# Mutations in an antibody Fv modelled against MPT63

The starting design was an antibody Fv whose heavy and light loops lay across several strands and adjoining loops of MPT63, an immunogenic protein of Mycobacterium tuberculosis. All structures were predicted, and each mutation's effect came from comparing computed interfaces rather than from measurement. Residues are numbered sequentially along each chain.

Target: AYPITGKLGSELTMTDTVGQVVLGWKVSDLKSSTAVIPGYPVAGQVWEATATVNAIRGSVTPAVSQFNARTADGINYRVLWQAAGPDTISGATIPQGEQSTGKIYFDVTGPSPTIVAMNNGMEDLLIWEP

Starting design: VH: QVQLVQSGAEVKKPGASVKVSCKASGYTFTTTIMEWVRQAPRQGLEWMGEIIPNNGQTRLNQKFKDRVTMTRDTSTSTVYMELSSLRSEDTAVYYCARYKGKEALDYWGQGTLVTVSS VL: DIVMTQTPLSLSVTPGQPASISCRSSQSLYNENFPYSLYWYLHKPGQPPQLLIYEISNRASGVPDRFSGSGSGTDFTLKISRVEAEDVGVYYCMQIVGGPYTFGGGTKVEIK

The two are predicted to dock like this:
């Protein structure tokens, strides 16, 4: 049952709806960033984390738009999924047994986040916390 | 080196339950899937189901759904398969096998013979 | 469930001669998330099953190059270019695209 919660830096495993595709996500190094996001007018402070997706069973198209940086009080900053930096995690499909690593970026316009969460628009799926 | 070591052979009466263990070593237990496959005498291989050690999720062959339970203990890197309401046709060698990436079921345990007789 | 049909049921082969084993599935094994979902195993007496070929045509580590796999859709073949005494056992194909994973009925290979 979702959400599945673990510490930042740990791999959290999820499946597709029917349990056939199995993938792991690891998120680490949530911090403020000096990265420049071309074409995006940053309103606050850019933050970043490092995300790795592992295709444990089946091929995986990473849902890179589902990330939020979150404060302890529940404020969410949505990932800047439309703004590609040179190190931004790829949304390209990865074959079974392979993995992909890249950065995810956030425009932090309020209190500093300590949590990263994946949310599908209806519920949290994976939560990484200190 | 990858190893899957299973518990020893068991003799059971019809109606009883059996719990077979499979201890993994030599790899990261929580980043794979553990499968269970059995083979009855003079029969082929039959998939029973699987468990994802990271989160405990299972996917079970509907043939066994009401009689099989799969669990794991991440502190000992061990998975368990329990089959209840045993019948003589459940006499078989029970294998655990690791699912990892492109190779699927790449390493198998040594097998556990379960004999069901009155 | 996807039915996997192997032929022949048994082979008796003179050492050094080739062998060929056919596996046919009741429906296509292609799936966009699992495009190469056919595997071959060797089950030798007294041992657990051993992976030979993964994803239709790739040899597992330590498997000699006399073993080869091929096929697509519903028709798949395992070939042994020169059978040796150590190749004796029962060979199974397996699919992972369907609900339950299913295995072929096996092909017993013996030395003449």
């Amino acid at each position: 049952a979702y959400p599945i919660t673990g510490k930042l830096g740990s791999e959290l495993t999820m499946t597709d709806t029917v349990g056939q595709v199995v993938l792991g996500w690891k998120v680490s190094d949530l911090k403020s960033s000096t990265a420049v996001i071309p074409g995006y007018p940053v309103a606050g402070q850019v933050w970043e984390a490092t995300a790795t997706v592992n295709a444990i069973r089946g091929s995986v198209t990473p849902a890179v738009s589902q990330f939020n940086a979150r404060t302890a009080d529940g404020i969410n900053y949505r990932v800047l999924w439309q703004a590609a930096g040179p190190d931004t995690i790829s949304g390209a499909t990865i074959p079974q047994g392979e993995q992909s690593t890249g950065k995810i970026y956030f425009d932090v316009t309020g209190p500093s986040p300590t949590i990263v969460a994946m949310n599908n628009g209806m519920e949290d799926l994976l939560i990484w916390e200190p | 080196q990858v190893q899957l070591v299973q518990s020893g052979a068991e003799v059971k009466k019809p109606g009883a339950s059996v719990k077979v263990s499979c201890k993994a070593s030599g790899y990261t237990f929580t980043t794979t899937i553990m499968e269970w496959v059995r083979q009855a005498p003079r029969q082929g291989l039959e998939w029973m189901g699987e468990i994802i050690p990271n989160n405990g999720q299972t996917r079970l062959n509907q043939k066994f759904k009401d009689r099989v339970t799969m669990t794991r203990d991440t502190s000992t890197s061990t998975v368990y398969m329990e089959l209840s309401s045993l019948r003589s046709e459940d006499t078989a060698v029970y294998y655990c096998a690791r699912y990892k990436g492109k190779e699927a079921l790449d390493y198998w345990g040594q097998g556990t013979l379960v004999t069901v007789s009155s | 469930d996807i039915v996997m049909t192997q032929t022949p049921l048994s082979l008796s082969v003179t050492p050094g001669q080739p062998a060929s084993i056919s596996c046919r599935s009741s429906q296509s094994l292609y799936n966009e998330n699992f495009p190469y979902s056919l595997y071959w195993y060797l089950h030798k007496p007294g041992q657990p099953p051993q992976l030979l070929i993964y994803e239709i045509s790739n040899r597992a580590s330590g498997v000699p190059d006399r073993f080869s796999g091929s096929g697509s859709g519903t028709d798949f073949t395992l070939k042994i270019s020169r059978v040796e005494a150590e190749d004796v056992g029962v060979y199974y194909c397996m699919q992972i695209v369907g609900g339950p994973y299913t295995f072929g009925g096996g092909t017993k290979v013996e030395i003449k």

Target R57 was the hub of the interface. It formed salt bridges with heavy E35 and E50, hydrogen-bonded to light Y101, and lay against heavy I33, heavy Y99 and light F34. Heavy CDR-H2 met the strand carrying target T13, CDR-H3 reached target Q96 and E98, and the light loops covered target Q20, V21 and S59.

## Heavy R59→E and G101→E

The variant carrying heavy R59→E and G101→E ranked far lower than the start. Heavy R59 had sat near the like charge of target R57, and the backbone of heavy G101 had hydrogen-bonded to target Q96. No reliable pose emerged. Glutamate may have crowded a space suited to glycine, but the two mutations could not be judged separately.

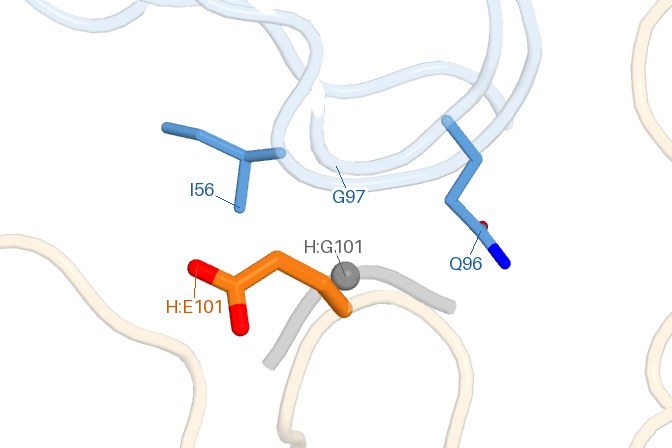
Heavy G101→E is shown with the old residue in gray, the new in orange, and target I56, Q96 and G97 in blue. In every panel, a dashed line is a polar contact in that particular model; the text goes by what most predictions agree on, which may be fewer bonds.

## Light N33→Y and Y36→N

Together, light N33→Y and Y36→N were predicted to be harmless, without displacing the start. Tyrosine at light 33 dropped one hydrogen bond to target S59 but preserved the bond between their backbones and the contact with target V21, suggesting that this CDR-L1 position relied largely on its main chain. Neither residue at light 36 engaged the target consistently.

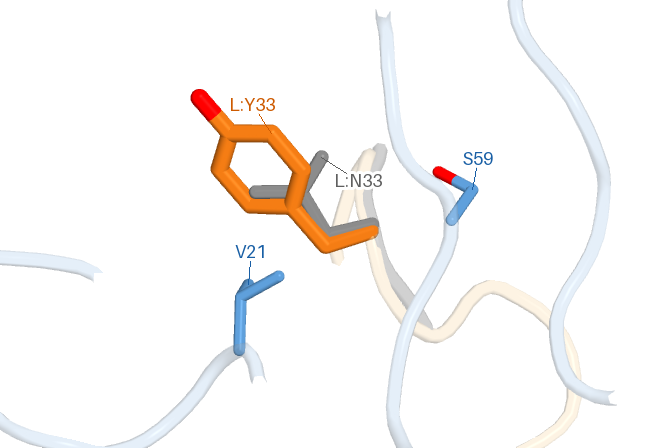
Light N33→Y is shown beside target V21 and S59.

## Heavy E50→K and K102→Q

With heavy E50→K and K102→Q, the modelled interface deteriorated sharply. The original residues had formed salt bridges with target R57 and E98, respectively, and the variant could not be placed with confidence. Reversing one charge and removing the other plausibly spoiled the electrostatic match.

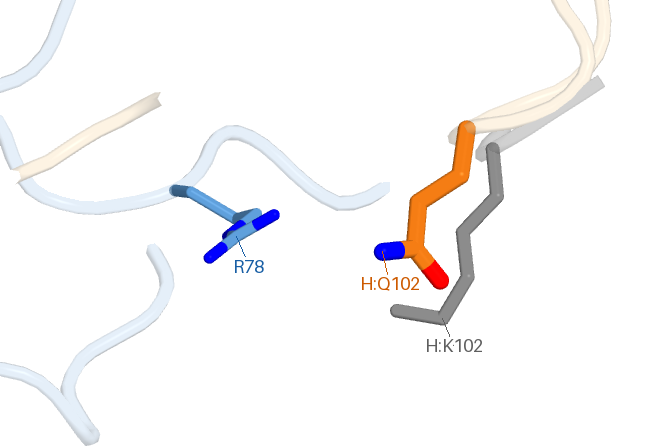
Heavy K102→Q is shown near target R78, with the old binder superimposed on the new pose.

## Heavy Y99→D and light F34→W

Pairing heavy Y99→D with light F34→W gave a variant that ranked lower than the start. Aspartate gained a salt bridge to target R57 but gave up tyrosine's packing and its hydrogen bond to target Q96. Heavy G101 and K102 also lost their bonds to that glutamine. Tryptophan retained the contacts of light F34 except target G58. Either mutation could have contributed.

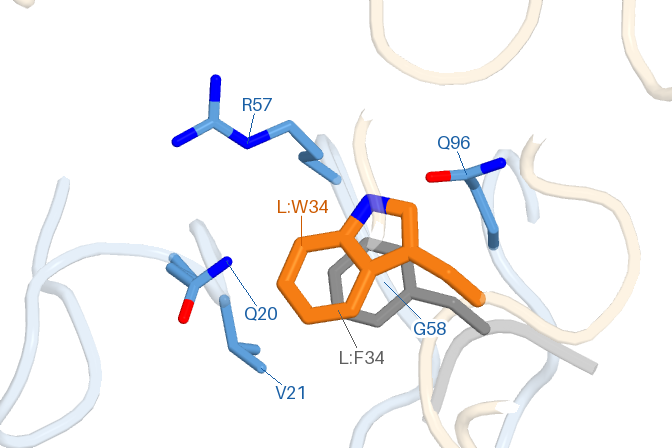
Light F34→W is shown among target Q20, V21, R57, G58 and Q96.

## Heavy Y99→Q

On its own, heavy Y99→Q was predicted to be harmful. Where tyrosine had rested against target R57 and Q96, glutamine only grazed the arginine. Heavy G101 and K102 lost their hydrogen bonds to target Q96, and the salt bridge to target E98 disappeared. The ring therefore seemed to support the contacts of neighbouring CDR-H3 residues.

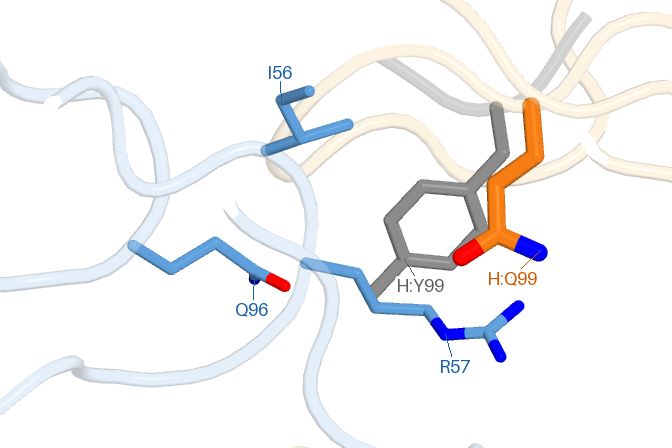
Heavy Y99→Q is shown with target I56, R57 and Q96.

## Light F34→K

The modelled interface deteriorated with light F34→K. Phenylalanine had covered target Q20, V21, R57 and G58, whereas lysine packed only against the glycine and brought a positive charge near the arginine. Light E55 also lost its hydrogen bond to target Q96. Reduced packing and charge repulsion were the likely causes.

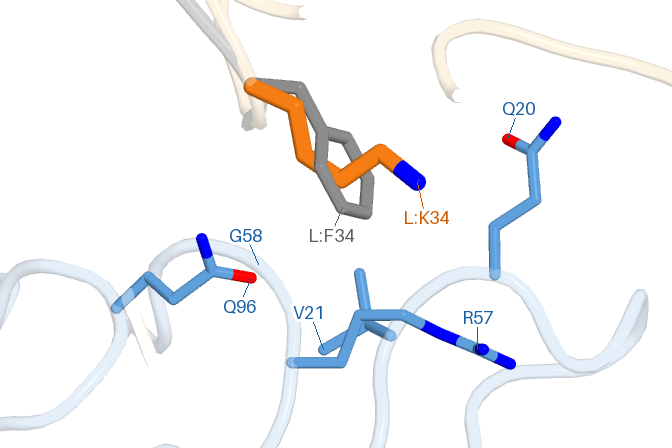
Light F34→K is shown among target Q20, V21, R57, G58 and Q96.

## Heavy N54→Q

Heavy N54→Q ranked higher than the start and became the best design so far. In CDR-H2, asparagine had hydrogen-bonded to the backbones of target E11 and T13 and to the threonine's side chain. Glutamine kept only the T13 backbone bond, but lay against target L12 as well as T13. Its extra methylene may have allowed a better fit along the strand.

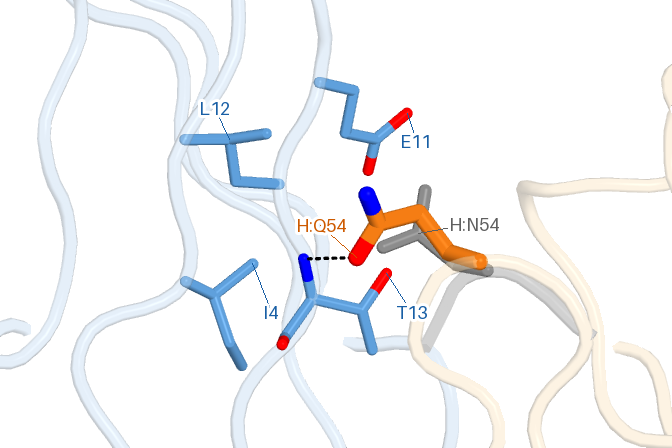
Heavy N54→Q is shown beside target I4, E11, L12 and T13.

## Heavy T32→S and light N33→K

Adding heavy T32→S and light N33→K left the ranking essentially unchanged, and the pair was not retained. Serine, like threonine, only brushed target I56. Lysine kept the contact with target V21 and the backbone pairing with target S59, but lost asparagine's other hydrogen bond. New bonds from light E32 to target S59 and light Y39 to target Q96 brought no evident advantage.

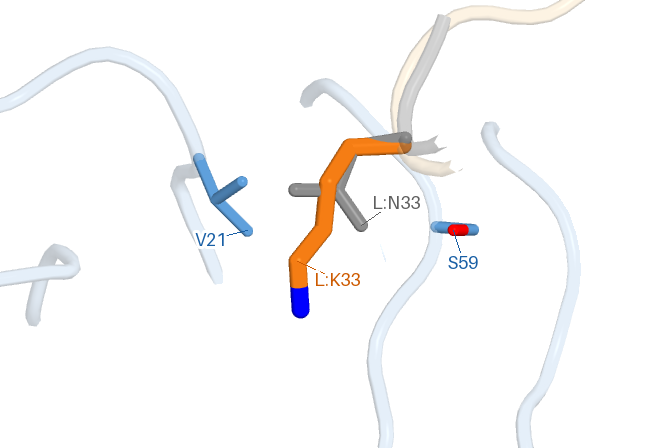
Light N33→K is shown with target V21 and S59.

## Heavy I33→Y and N55→F

The combination of heavy I33→Y and N55→F was predicted to be very harmful. Isoleucine had nestled against target V22, I56 and R57, while asparagine had touched target I4 and bonded to the backbone of target T13. The aromatic replacements may have been too bulky, although the pose was too uncertain to show this.

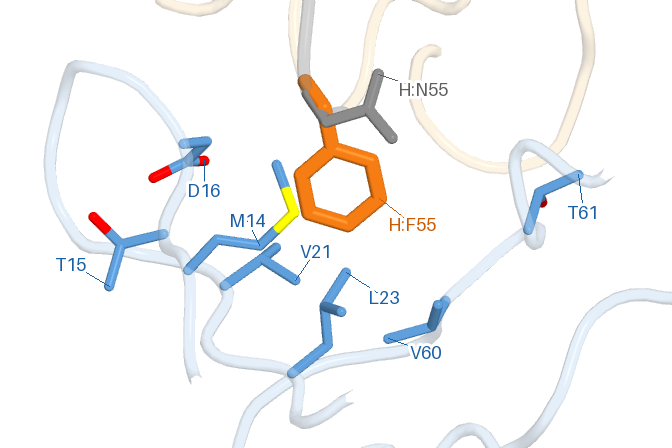
Heavy N55→F is shown near target M14, T15, D16, V21, L23, V60 and T61, with the old binder superimposed on the new pose.

## Heavy T31→S and light N33→K

Heavy T31→S with light N33→K ranked slightly higher than the best design so far, and both were carried forward. Threonine had only skimmed target E11 and I56, whereas serine hydrogen-bonded to the glutamate. Lysine behaved as before, and the light E32 backbone again bonded to target S59. The serine's bond was a plausible source of the small gain, but neither mutation was tested alone.

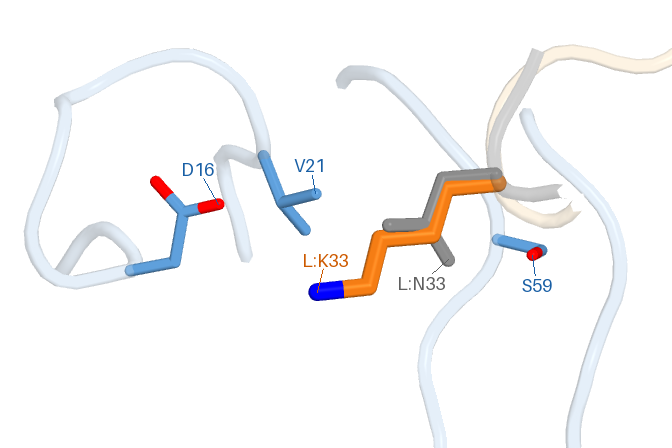
Light N33→K is shown with target D16, V21 and S59.

## Heavy Y99→S

After heavy Y99→S, the modelled interface deteriorated severely. Serine made no lasting contact with the target, heavy G101 and K102 lost their hydrogen bonds to target Q96, and heavy S31 lost its bond to target E11. Like aspartate and glutamine, serine apparently could not replace a ring spanning target R57 and Q96.

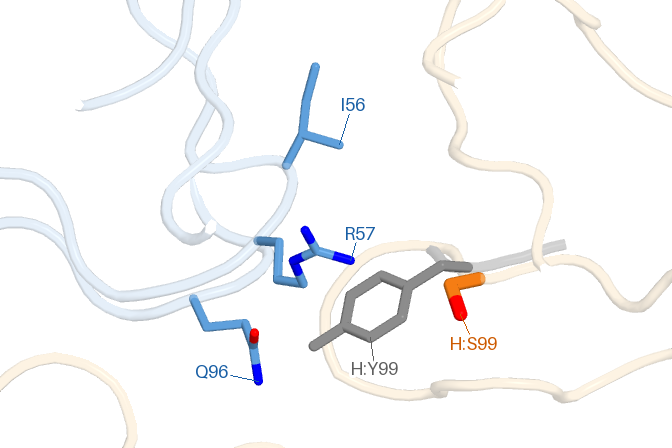
Heavy Y99→S is shown with target I56, R57 and Q96.

## Light Y101→F

Light Y101→F was predicted to be helpful and joined the best design so far. Removing the hydroxyl exchanged a hydrogen bond to target R57 for packing against it. Nearby in CDR-L3, the light G98 backbone gained a bond to target Q20, while heavy R59 met target G19. The less polar ring may have let the loop settle more snugly.

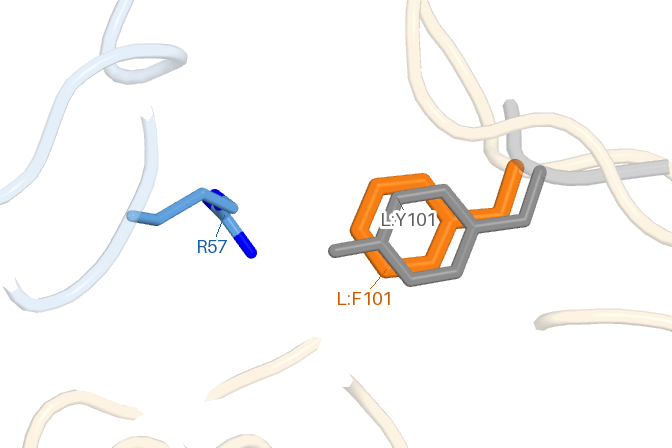
Light Y101→F is shown beside target R57.

## Heavy E35→Y

The heavy E35→Y variant ranked lower and was set aside. A hydrogen bond replaced the salt bridge to target R57. New contacts from heavy Q57 to target T15, and from heavy R59 to target G19 and Q20, did not compensate, suggesting that the negative charge mattered here.

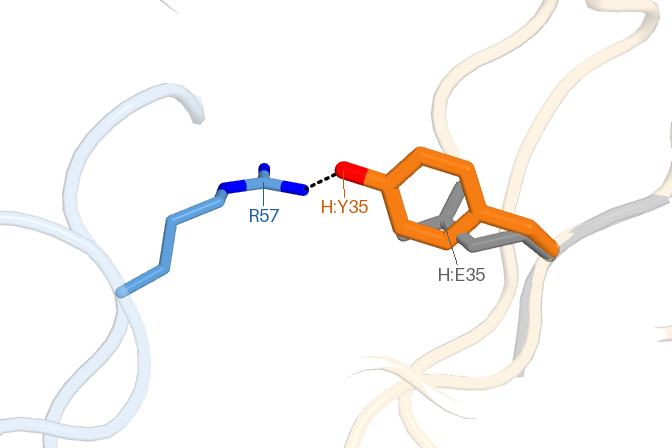
Heavy E35→Y is shown beside target R57.

## Heavy I52→W and K102→H

Heavy I52→W with K102→H ranked far below the best design so far. Tryptophan kept the contact with target V22 but touched target T15 instead of T13. Heavy I33 lost its packing with target V22 and R57, as did heavy Q54 with target L12. Histidine preserved the bond to the target Q96 backbone but reduced the salt bridge with target E98 to a hydrogen bond. Added bulk, lost charge or both could have been responsible.

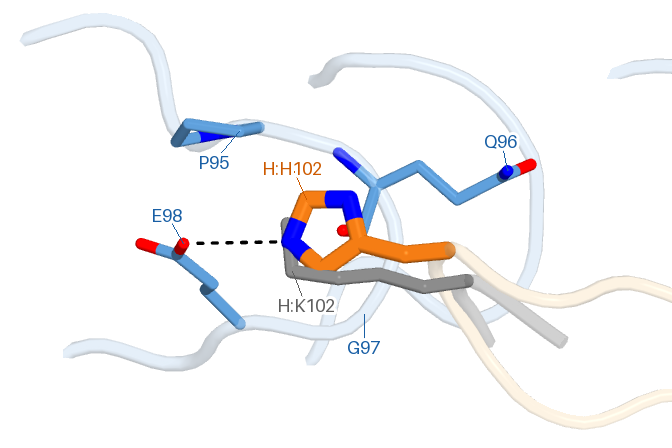
Heavy K102→H is shown with target P95, Q96, G97 and E98.

## The resulting design and the target's preferences

The best design overall combined heavy T31→S and N54→Q with light N33→K and Y101→F. It ranked far higher than the start, and its interface was predicted with confidence.

Final design: VH: QVQLVQSGAEVKKPGASVKVSCKASGYTFTSTIMEWVRQAPRQGLEWMGEIIPQNGQTRLNQKFKDRVTMTRDTSTSTVYMELSSLRSEDTAVYYCARYKGKEALDYWGQGTLVTVSS VL: DIVMTQTPLSLSVTPGQPASISCRSSQSLYNEKFPYSLYWYLHKPGQPPQLLIYEISNRASGVPDRFSGSGSGTDFTLKISRVEAEDVGVYYCMQIVGGPFTFGGGTKVEIK

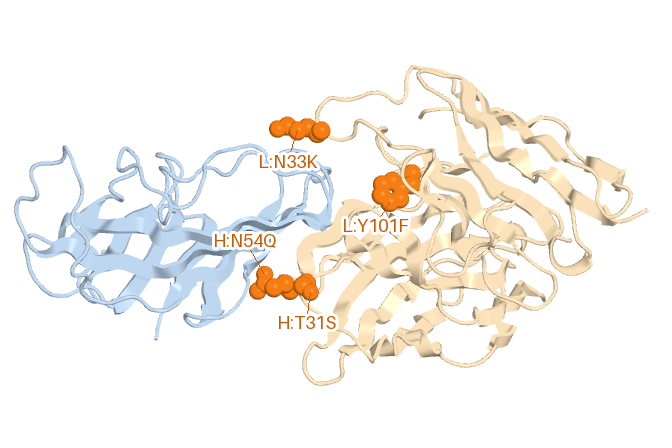
The whole final complex is shown with the target in pale blue, the binder in pale orange and the side chains that differ from the start as orange spheres.

The predictions favored surrounding target R57 with acidic residues at heavy 35 and probably 50, and with aromatic rings: tyrosine at heavy 99 and phenylalanine at light 34 and 101. Along target L12 and T13, they preferred glutamine to asparagine at heavy 54. Paired mutations suggested, less firmly, keeping isoleucine at heavy 33 and 52, asparagine at heavy 55, glycine at heavy 101, and lysine at heavy 102 opposite target E98. Light 33 tolerated varied side chains, all of which preserved its backbone bond to target S59. The predictions argued against adding positive charge near target R57, replacing heavy Y99 with a smaller polar residue and, tentatively, introducing large aromatics beside target T13 and V22.